# Designing a minibinder against MMS19

The target is the MMS19 nucleotide excision repair protein.

Target sequence: MRGIWQQPVNRCSAMAETALWGLLEEFLVGEQDSKSAEVAAGVKDGVFTVLQVVESLGSCLANPEPRMRGKGVQLLSQVLLECYSQITEKEVEVLVVFYENRLKDHHLITPYVLQGLMALSMCNVLPQGLAVSVLKSIFQEVHVQVRNHSLSF

Starting binder: QQSRSSESGSESRFASEVFRFAIRLALVFFKRAEPEEAIDVLEEAMKAAESAPDEFRREFLEFIASMMRQLIESLEEESRSSDDDEADDESSQ

Predicted complex (target, then binder):
């Protein structure tokens, strides 16, 4: 379940990301809006990459509680909305796969997934075929998630 | 009658807002797709509309119709541009 996050080079990232982990922990416990702007500023300034943000969110994104996974996805989507002009074509490919998989997650997460996809739709370059892939995922999954939300009442 | 001011409760509003956001988002990606591939997506969208709950089905189908009109207009403009390039037979007059 954690294969992507268990890369051999993580030891260097852990030391460089101590301050980032502190910001993310504060965001997850308390104030979301101001901390997402600080994380986005770090991405814009080149202090860390958006993929490093995803890596630092790993335990949150893998949490068994949908509300905690939703907080992680919410933060990532808020960061992307502020820095989509900085996102490379390779990063867009990785992030779309991530968000497409999250469309199949819990319905409480779905609004934040859609926010992230909206940010990615504003990137200057979309890899070939990506728009069609996202469209099919939306049509295949969103109505299921709406129904699941209705059934949870 | 207090819940009436919120109209249908928060769970119905949540689902409705998510569905409408998803449709707007789909339109954004639809405009970034190549026209030939976009036609195949409309078929998938129609299948999804058939599976949609009744309360969203009409709105879903109306939105798909809007996308179809936009696609047709887009393809006609491309055809007109090609014709203008080859329509040297009359355009000089």
């Amino acid at each position: 379940m954690r294969g992507i996050w268990q890369q051999p080079v993580n030891r260097c990232s852990a030391m460089a990301e101590t301050a980032l982990w502190g910001l993310l922990e504060e965001f997850l416990v308390g104030e979301q809006d101001s901390k997402s702007a600080e994380v986005a500023a770090g991405v814009k300034d080149g202090v860390f990459t958006v993929l490093q943000v995803v890596e630092s969110l790993g335990s949150c994104l893998a949490n068994p509680e949908p509300r905690m996974r939703g907080k992680g996805v919410q933060l990532l989507s808020q960061v992307l909305l502020e820095c989509y002009s900085q996102i490379t074509e390779k990063e867009v490919e990785v992030l779309v796969v991530f968000y497409e998989n999250r469309l199949k997650d819990h319905h409480l997460i779905t609004p934040y997934v859609l926010q992230g996809l909206m940010a990615l739709s504003m990137c200057n370059v979309l890899p070939q075929g990506l728009a069609v892939s996202v469209l099919k995922s939306i049509f295949q999954e969103v109505h299921v998630q709406v129904r699941n939300h209705s059934l949870s009442f | 009658q207090q819940s009436r001011s919120s109209e249908s409760g928060s769970e119905s509003r949540f689902a409705s807002e998510v569905f409408r956001f998803a449709i707007r988002l789909a339109l954004v990606f639809f405009k970034r797709a190549e026209p030939e591939e976009a036609i195949d997506v409309l078929e998938e969208a129609m299948k999804a509309a058939e599976s949609a709950p009744d309360e969203f089905r009409r709105e879903f189908l109306e939105f798909i119709a809007s996308m179809m009109r936009q696609l047709i207009e887009s393809l006609e403009e491309e055809s007109r541009s090609s014709d203008d390039d080859e329509a040297d037979d009359e355009s000089s007059q």

All structures and binding effects here are computer predictions, not measurements.

## 1. E11N, F19L, F21L

In the starting design, our first reference, binder loop residue E11 touches target F153. On the binder's first helix, F19 meets target V146, and F21 lies across target L114, Q115 and M118.

The mutant shows a predicted loss. N11 shifts to target H149, L19 has no steady partner, and L21 keeps only L114, although binder S51 gains a hydrogen bond to target H143. The leucines may cover too little surface, but their effects can't be separated from E11N.

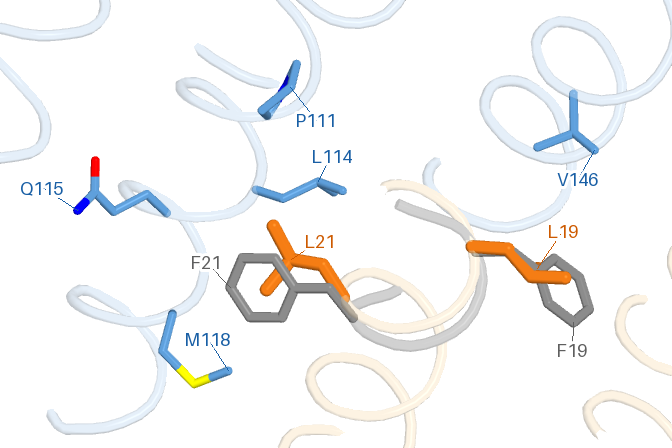
F21L and F19L near target L114, Q115, M118 and V146, with old side chains in gray, new ones in orange and target residues in blue. These views use one predicted model apiece and draw its polar contacts as dashes; only those that persist from model to model count as bonds in the text.

## 2. F14L, R32E, E44N

Binder F14 rests against target H149. R32, on the first helix, touches target L126 and hydrogen-bonds to the backbone of S121, C123 and N124. E44, on the second, contacts target K136 and hydrogen-bonds to Q140.

The predicted loss is large, and the model can no longer place the binder reliably. R32E is a natural suspect: arginine can donate hydrogen bonds to several backbone carbonyls at once, which glutamate cannot do.

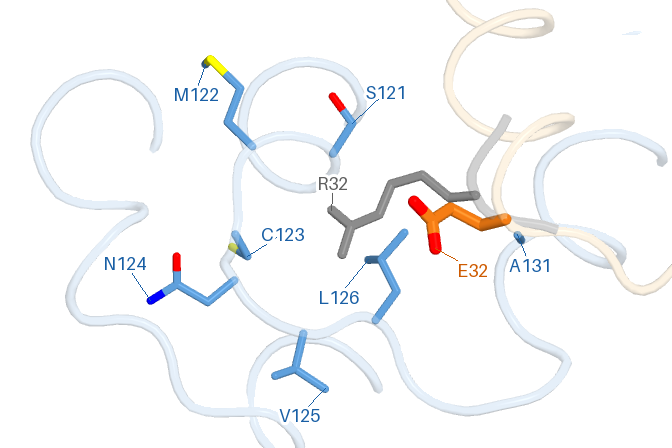
R32E beside target S121, C123, N124 and L126.

## 3. F14M, L25G, A45V

Besides replacing F14, the partner of target H149, this mutant alters two small or aliphatic contacts. L25, on the first helix, sits among target L114, L117, M118 and I138, while A45, on the second, faces target F139.

Again there is a large predicted loss, with no trustworthy binding mode. Glycine probably leaves a hydrophobic pocket empty and loosens the helix. Valine could also crowd F139.

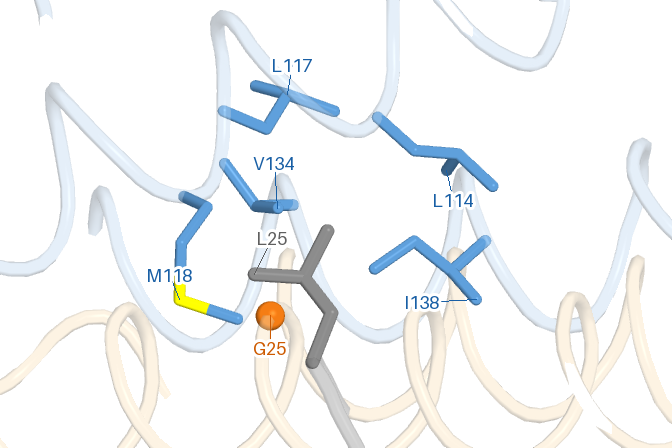
L25G among target L114, L117, M118 and I138, with the mutant laid onto the reference pose.

## 4. F21L, L25I, A26E

All three sit on the binder's first helix: F21 over target L114, Q115 and M118, L25 in the neighboring pocket, and A26 against target F139.

Predicted binding falls sharply, and the complex becomes uncertain. A26E plausibly pushes a charge into a tight nonpolar spot, and isoleucine may fit the pocket differently from leucine. F21L has now appeared in two losses, though never alone.

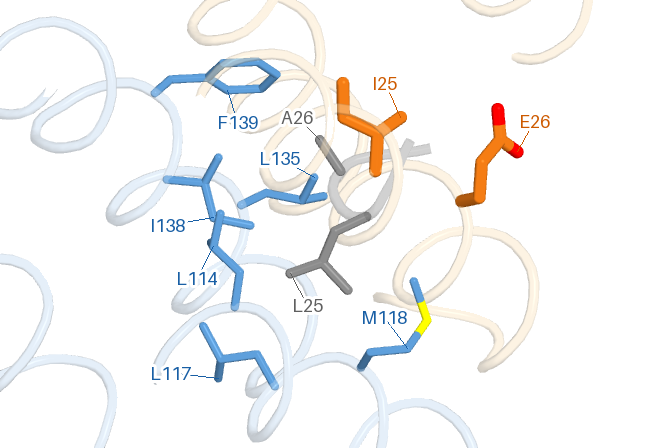
A26E and L25I near target L114, L117, M118, I138 and F139, with the mutant overlaid on the reference pose.

## 5. V18D, A48S

Binder V18, on the first helix, touches target V146. A48, on the second, touches target F139.

Together the mutations bring a large predicted loss and leave no dependable docked structure. Both put polar groups against hydrophobic partners. Aspartate is likely the costlier, since burying a carboxylate means stripping away its water.

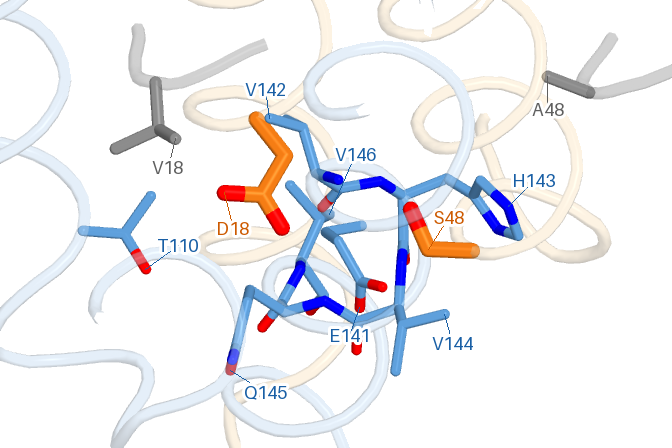
V18D and A48S near target V142, H143 and V146, with the mutant superimposed on the reference pose.

## 6. A33S, S51A

Binder A33, in the loop after the first helix, only grazes target A131 and V132. S51, on the second helix, lies against target H143.

This pair gives a predicted loss. A51 still meets H143, but S33 has no lasting contact. The first helix also rearranges its contacts: A26 trades target F139 for L135, V18 takes over target V142 from A22, and F30 loses L135. Serine may suit the nonpolar patch near position 33 poorly, though that doesn't clearly explain the wider shift.

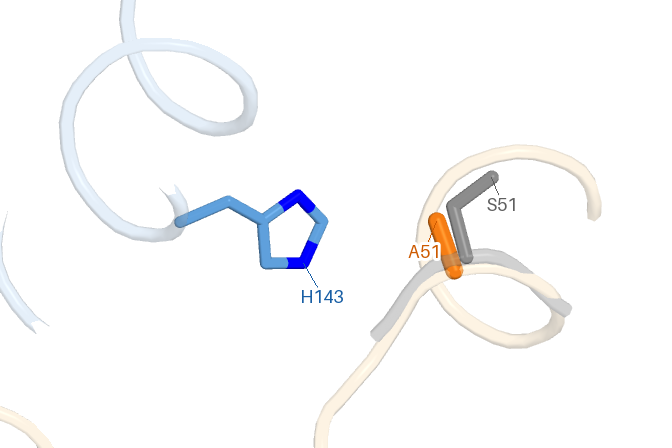
S51A at target H143, with the old binder laid onto the new pose.

## 7. E11D, E37D

Two binder glutamates each lose a methylene. E11 contacts target F153, and E37, on the second helix, contacts target V132.

Predicted binding is essentially unchanged. Both aspartates keep those partners, and binder E34 adds a hydrogen bond to the backbone of target G129. These peripheral sites seem to tolerate a shorter acid. The reference stays as it is.

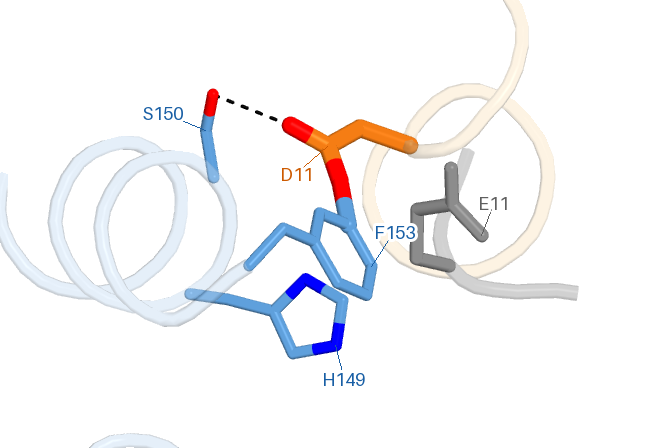
E11D near target H149, S150 and F153.

## 8. L25M, A33S

Binder L25 fills the pocket formed by target L114, L117, M118 and I138, and A33 brushes target A131 and V132.

The result is a large predicted loss, with the binder's placement unresolved. A33S accompanied a milder loss in mutant 6, so suspicion leans toward L25M. Methionine is hydrophobic too, but its longer, more flexible chain may not match this pocket.

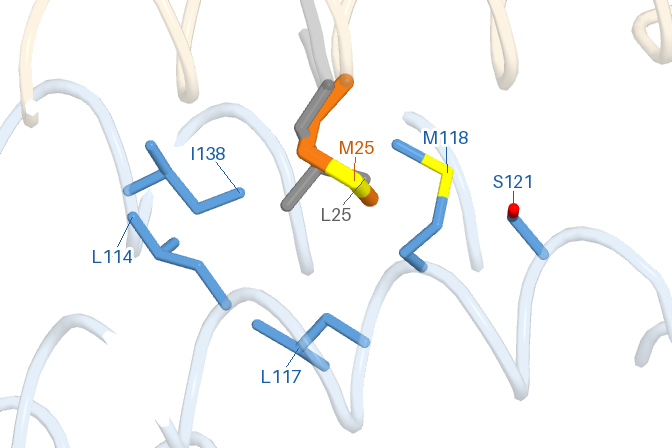
L25M among target L114, L117, M118, S121 and I138.

## 9. E44Q, A48T

On the binder's second helix, E44 touches target K136 and hydrogen-bonds to Q140, while A48 faces target F139.

The model returns a predicted loss. Q44 stays against K136 but drops the hydrogen bond, and T48 contacts H143 instead of F139. Farther away, binder E11, F14 and F21 lose target F153, H149 and M118, respectively. The bulkier threonine may nudge the binder out of position, and removing a negative charge beside a lysine could add to the cost.

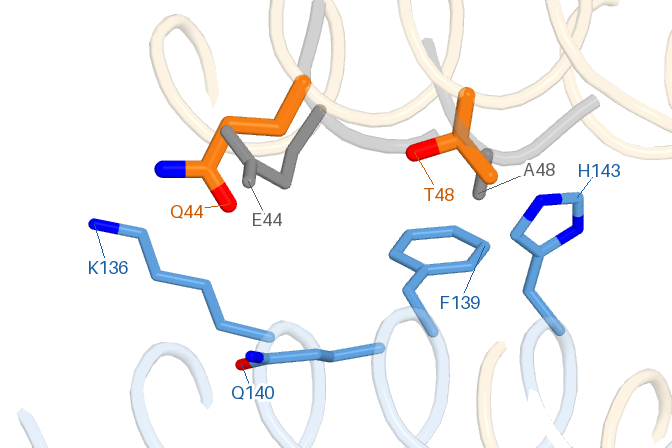
E44Q and A48T beside target K136, F139, Q140 and H143.

## 10. F14P, A52F

Binder F14, near the start of the first helix, leans on target H149. A52, in the loop after the second helix, has no consistent target contact.

Here we get a predicted gain, and this mutant becomes the reference. F52 lies against target H143. P14 only skims H149, but binder A15 now reaches it, while E11 loses target F153. The new aromatic contact is a likely contributor, and proline is often comfortable at the beginning of a helix. The large F14 ring is evidently dispensable in this combination.

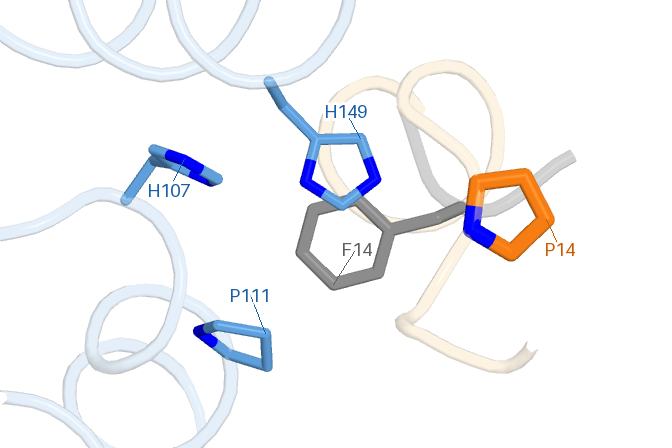
F14P near target H107, P111 and H149.

## 11. L25V, D40E

Binder L25 occupies the pocket lined by target L114, L117, M118 and I138. D40, on the second helix, has no regular partner on the target.

The outcome is a predicted gain, so both mutations join the reference. V25 keeps all four pocket contacts, and the longer E40 forms a salt bridge with target K136. Binder A26 gains target I138 and M67 gains target F139, while F21 loses M118. Perhaps the compact valine lets the helices settle closer, though either mutation could be responsible.

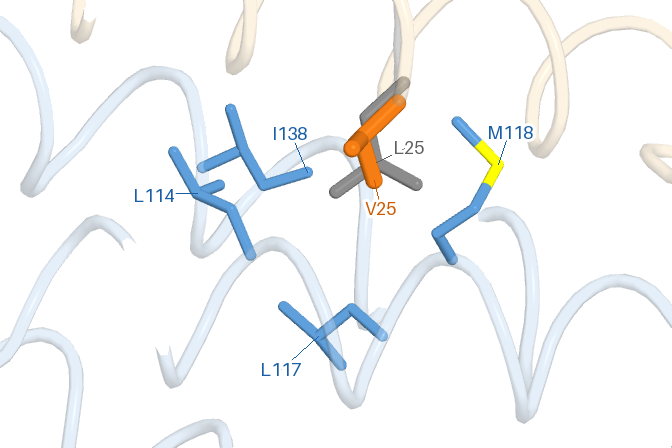
L25V among target L114, L117, M118 and I138.

## 12. V25I, E37I

Binder V25 contacts target L114, L117, M118 and I138, and E37 contacts target V132.

A large predicted loss follows. I37 still touches V132, but I25 no longer reaches I138. Binder V28 also loses target M118, although F19 gains target V146 and F29 gains L126. Isoleucine at 25 has now featured in two large losses. Since valine is also beta-branched, the likelier problem is where the extra methyl group points, although E37I may share the blame.

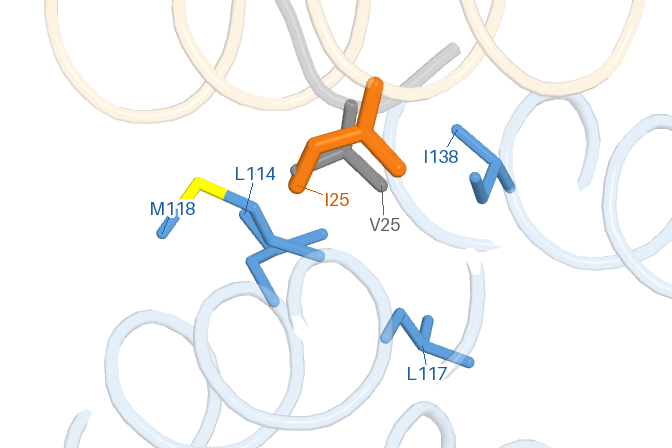
V25I against target L114, L117, M118 and I138.

## 13. S12G, E40R

Binder S12 is a loop residue with no steady target contact. E40 makes the salt bridge to target K136.

There is no appreciable predicted change, and the reference is kept. Neither G12 nor R40 holds on to the target, and several nonpolar contacts nearby come and go. Reversing the charge costs so little that the salt bridge appears optional. That hints, without proving it, that L25V mattered more in mutant 11.

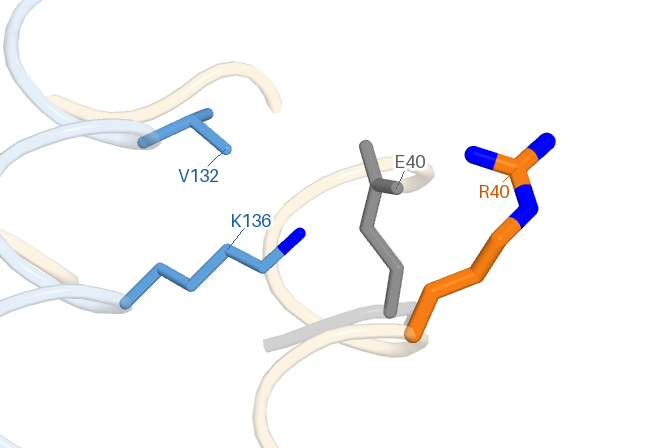
E40R near target V132 and K136.

## 14. V18L, A33L, S51E

In the current reference, binder V18 touches target T110, and A33 lightly contacts target A131, V132 and L135. S51 lies against target H143, with a backbone hydrogen bond to R147.

The trio yields a predicted gain and becomes the new reference. L18 spans target T110, P111, Q145 and V146, and L33 sits firmly against A131, V132 and L135. E51 keeps the contacts serine made. The leucines probably fill spare room at opposite ends of the first helix, fitting the earlier losses with polar residues at both positions.

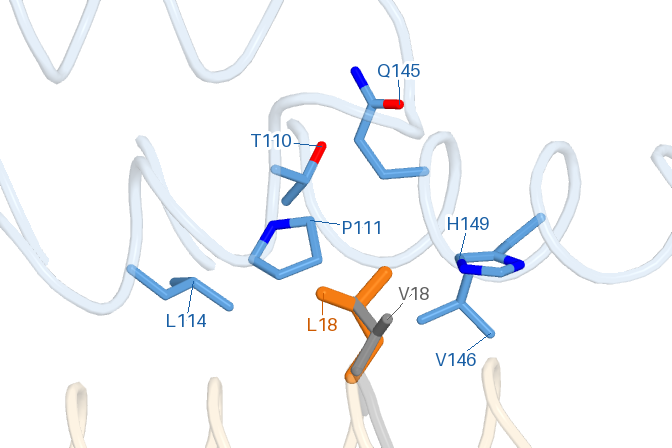
V18L among target T110, P111, Q145 and V146.

## 15. F21Q, E34K

Binder F21 now rests on target L114 and Q115. E34, in the loop between the first two helices, has no persistent contact.

Predicted binding stays about level, so neither mutation is carried forward. Q21 touches target P111 and L114 and hydrogen-bonds to the P111 backbone, while K34 just brushes target Q128. The hydrogen bond may make up for the missing ring, an option leucine lacked at position 21.

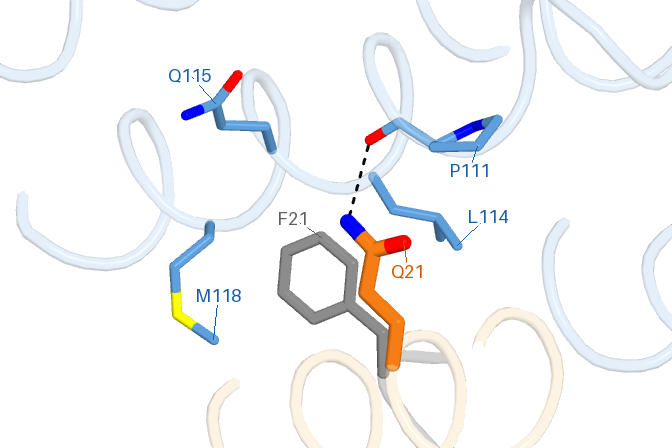
F21Q beside target P111, L114, Q115 and M118.

## 16. A15K, F19I, F29L

On the binder's first helix, A15 grazes target V146, H149 and S150, and F19 grazes V146. F29 reaches into a broad pocket of target L117, S121, L126, A131, V134 and L135.

This combination produces a predicted loss. K15 contacts V146 and hydrogen-bonds to S150, and I19 sits more firmly on V146, but L29 loses L117 and L126. Added contacts at the edge apparently cannot offset an underfilled central pocket.

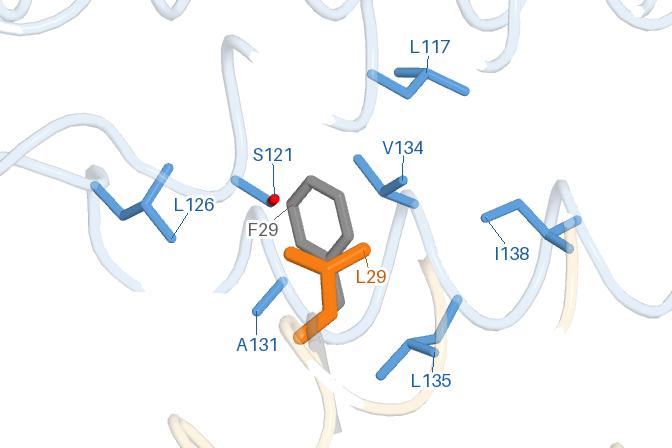
F29L among target L117, S121, L126, A131, V134 and L135.

## The best design and what MMS19 wants

Mutant 14 is the best overall, with a large predicted gain over the start and a confidently modelled interface. It carries F14P, V18L, L25V, A33L, D40E, S51E and A52F.

Final binder: QQSRSSESGSESRPASELFRFAIRVALVFFKRLEPEEAIEVLEEAMKAAEEFPDEFRREFLEFIASMMRQLIESLEEESRSSDDDEADDESSQ

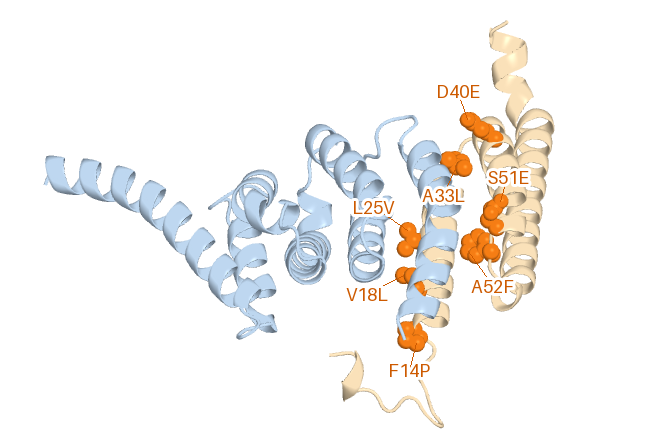
The final complex, with the target in pale blue, the binder in pale orange and side chains that differ from the start as orange spheres.

Because the mutations came in groups, preferences at single positions remain inferences. The predictions favor a closely fitted hydrophobic face on the binder's first helix: valine at 25 (leucine is tolerated) for the target's L114/L117/M118/I138 pocket, phenylalanine at 29 for the broader pocket beside it, and leucines at 18 and 33 to fill the ends. They also favor keeping binder R32, which hydrogen-bonds to the backbone of target S121, C123 and N124.

Around target F139, the modelled interface favors small alanines at binder positions 26, 45 and 48, with F60 and F63 contributing from the third helix. An aromatic residue at binder position 52 covers target V142 and H143, and E44 is worth keeping beside target K136. Binder positions 11, 12, 34 and 40 look more forgiving, and 21 accepts phenylalanine or glutamine.

The changes to avoid, going by the predicted losses, are acids at binder positions 18, 26 and 32, serine at 33, larger or polar residues facing target F139, leucine at 21 or 29, and glycine, methionine or isoleucine at 25, where shape seems to matter as much as hydrophobicity.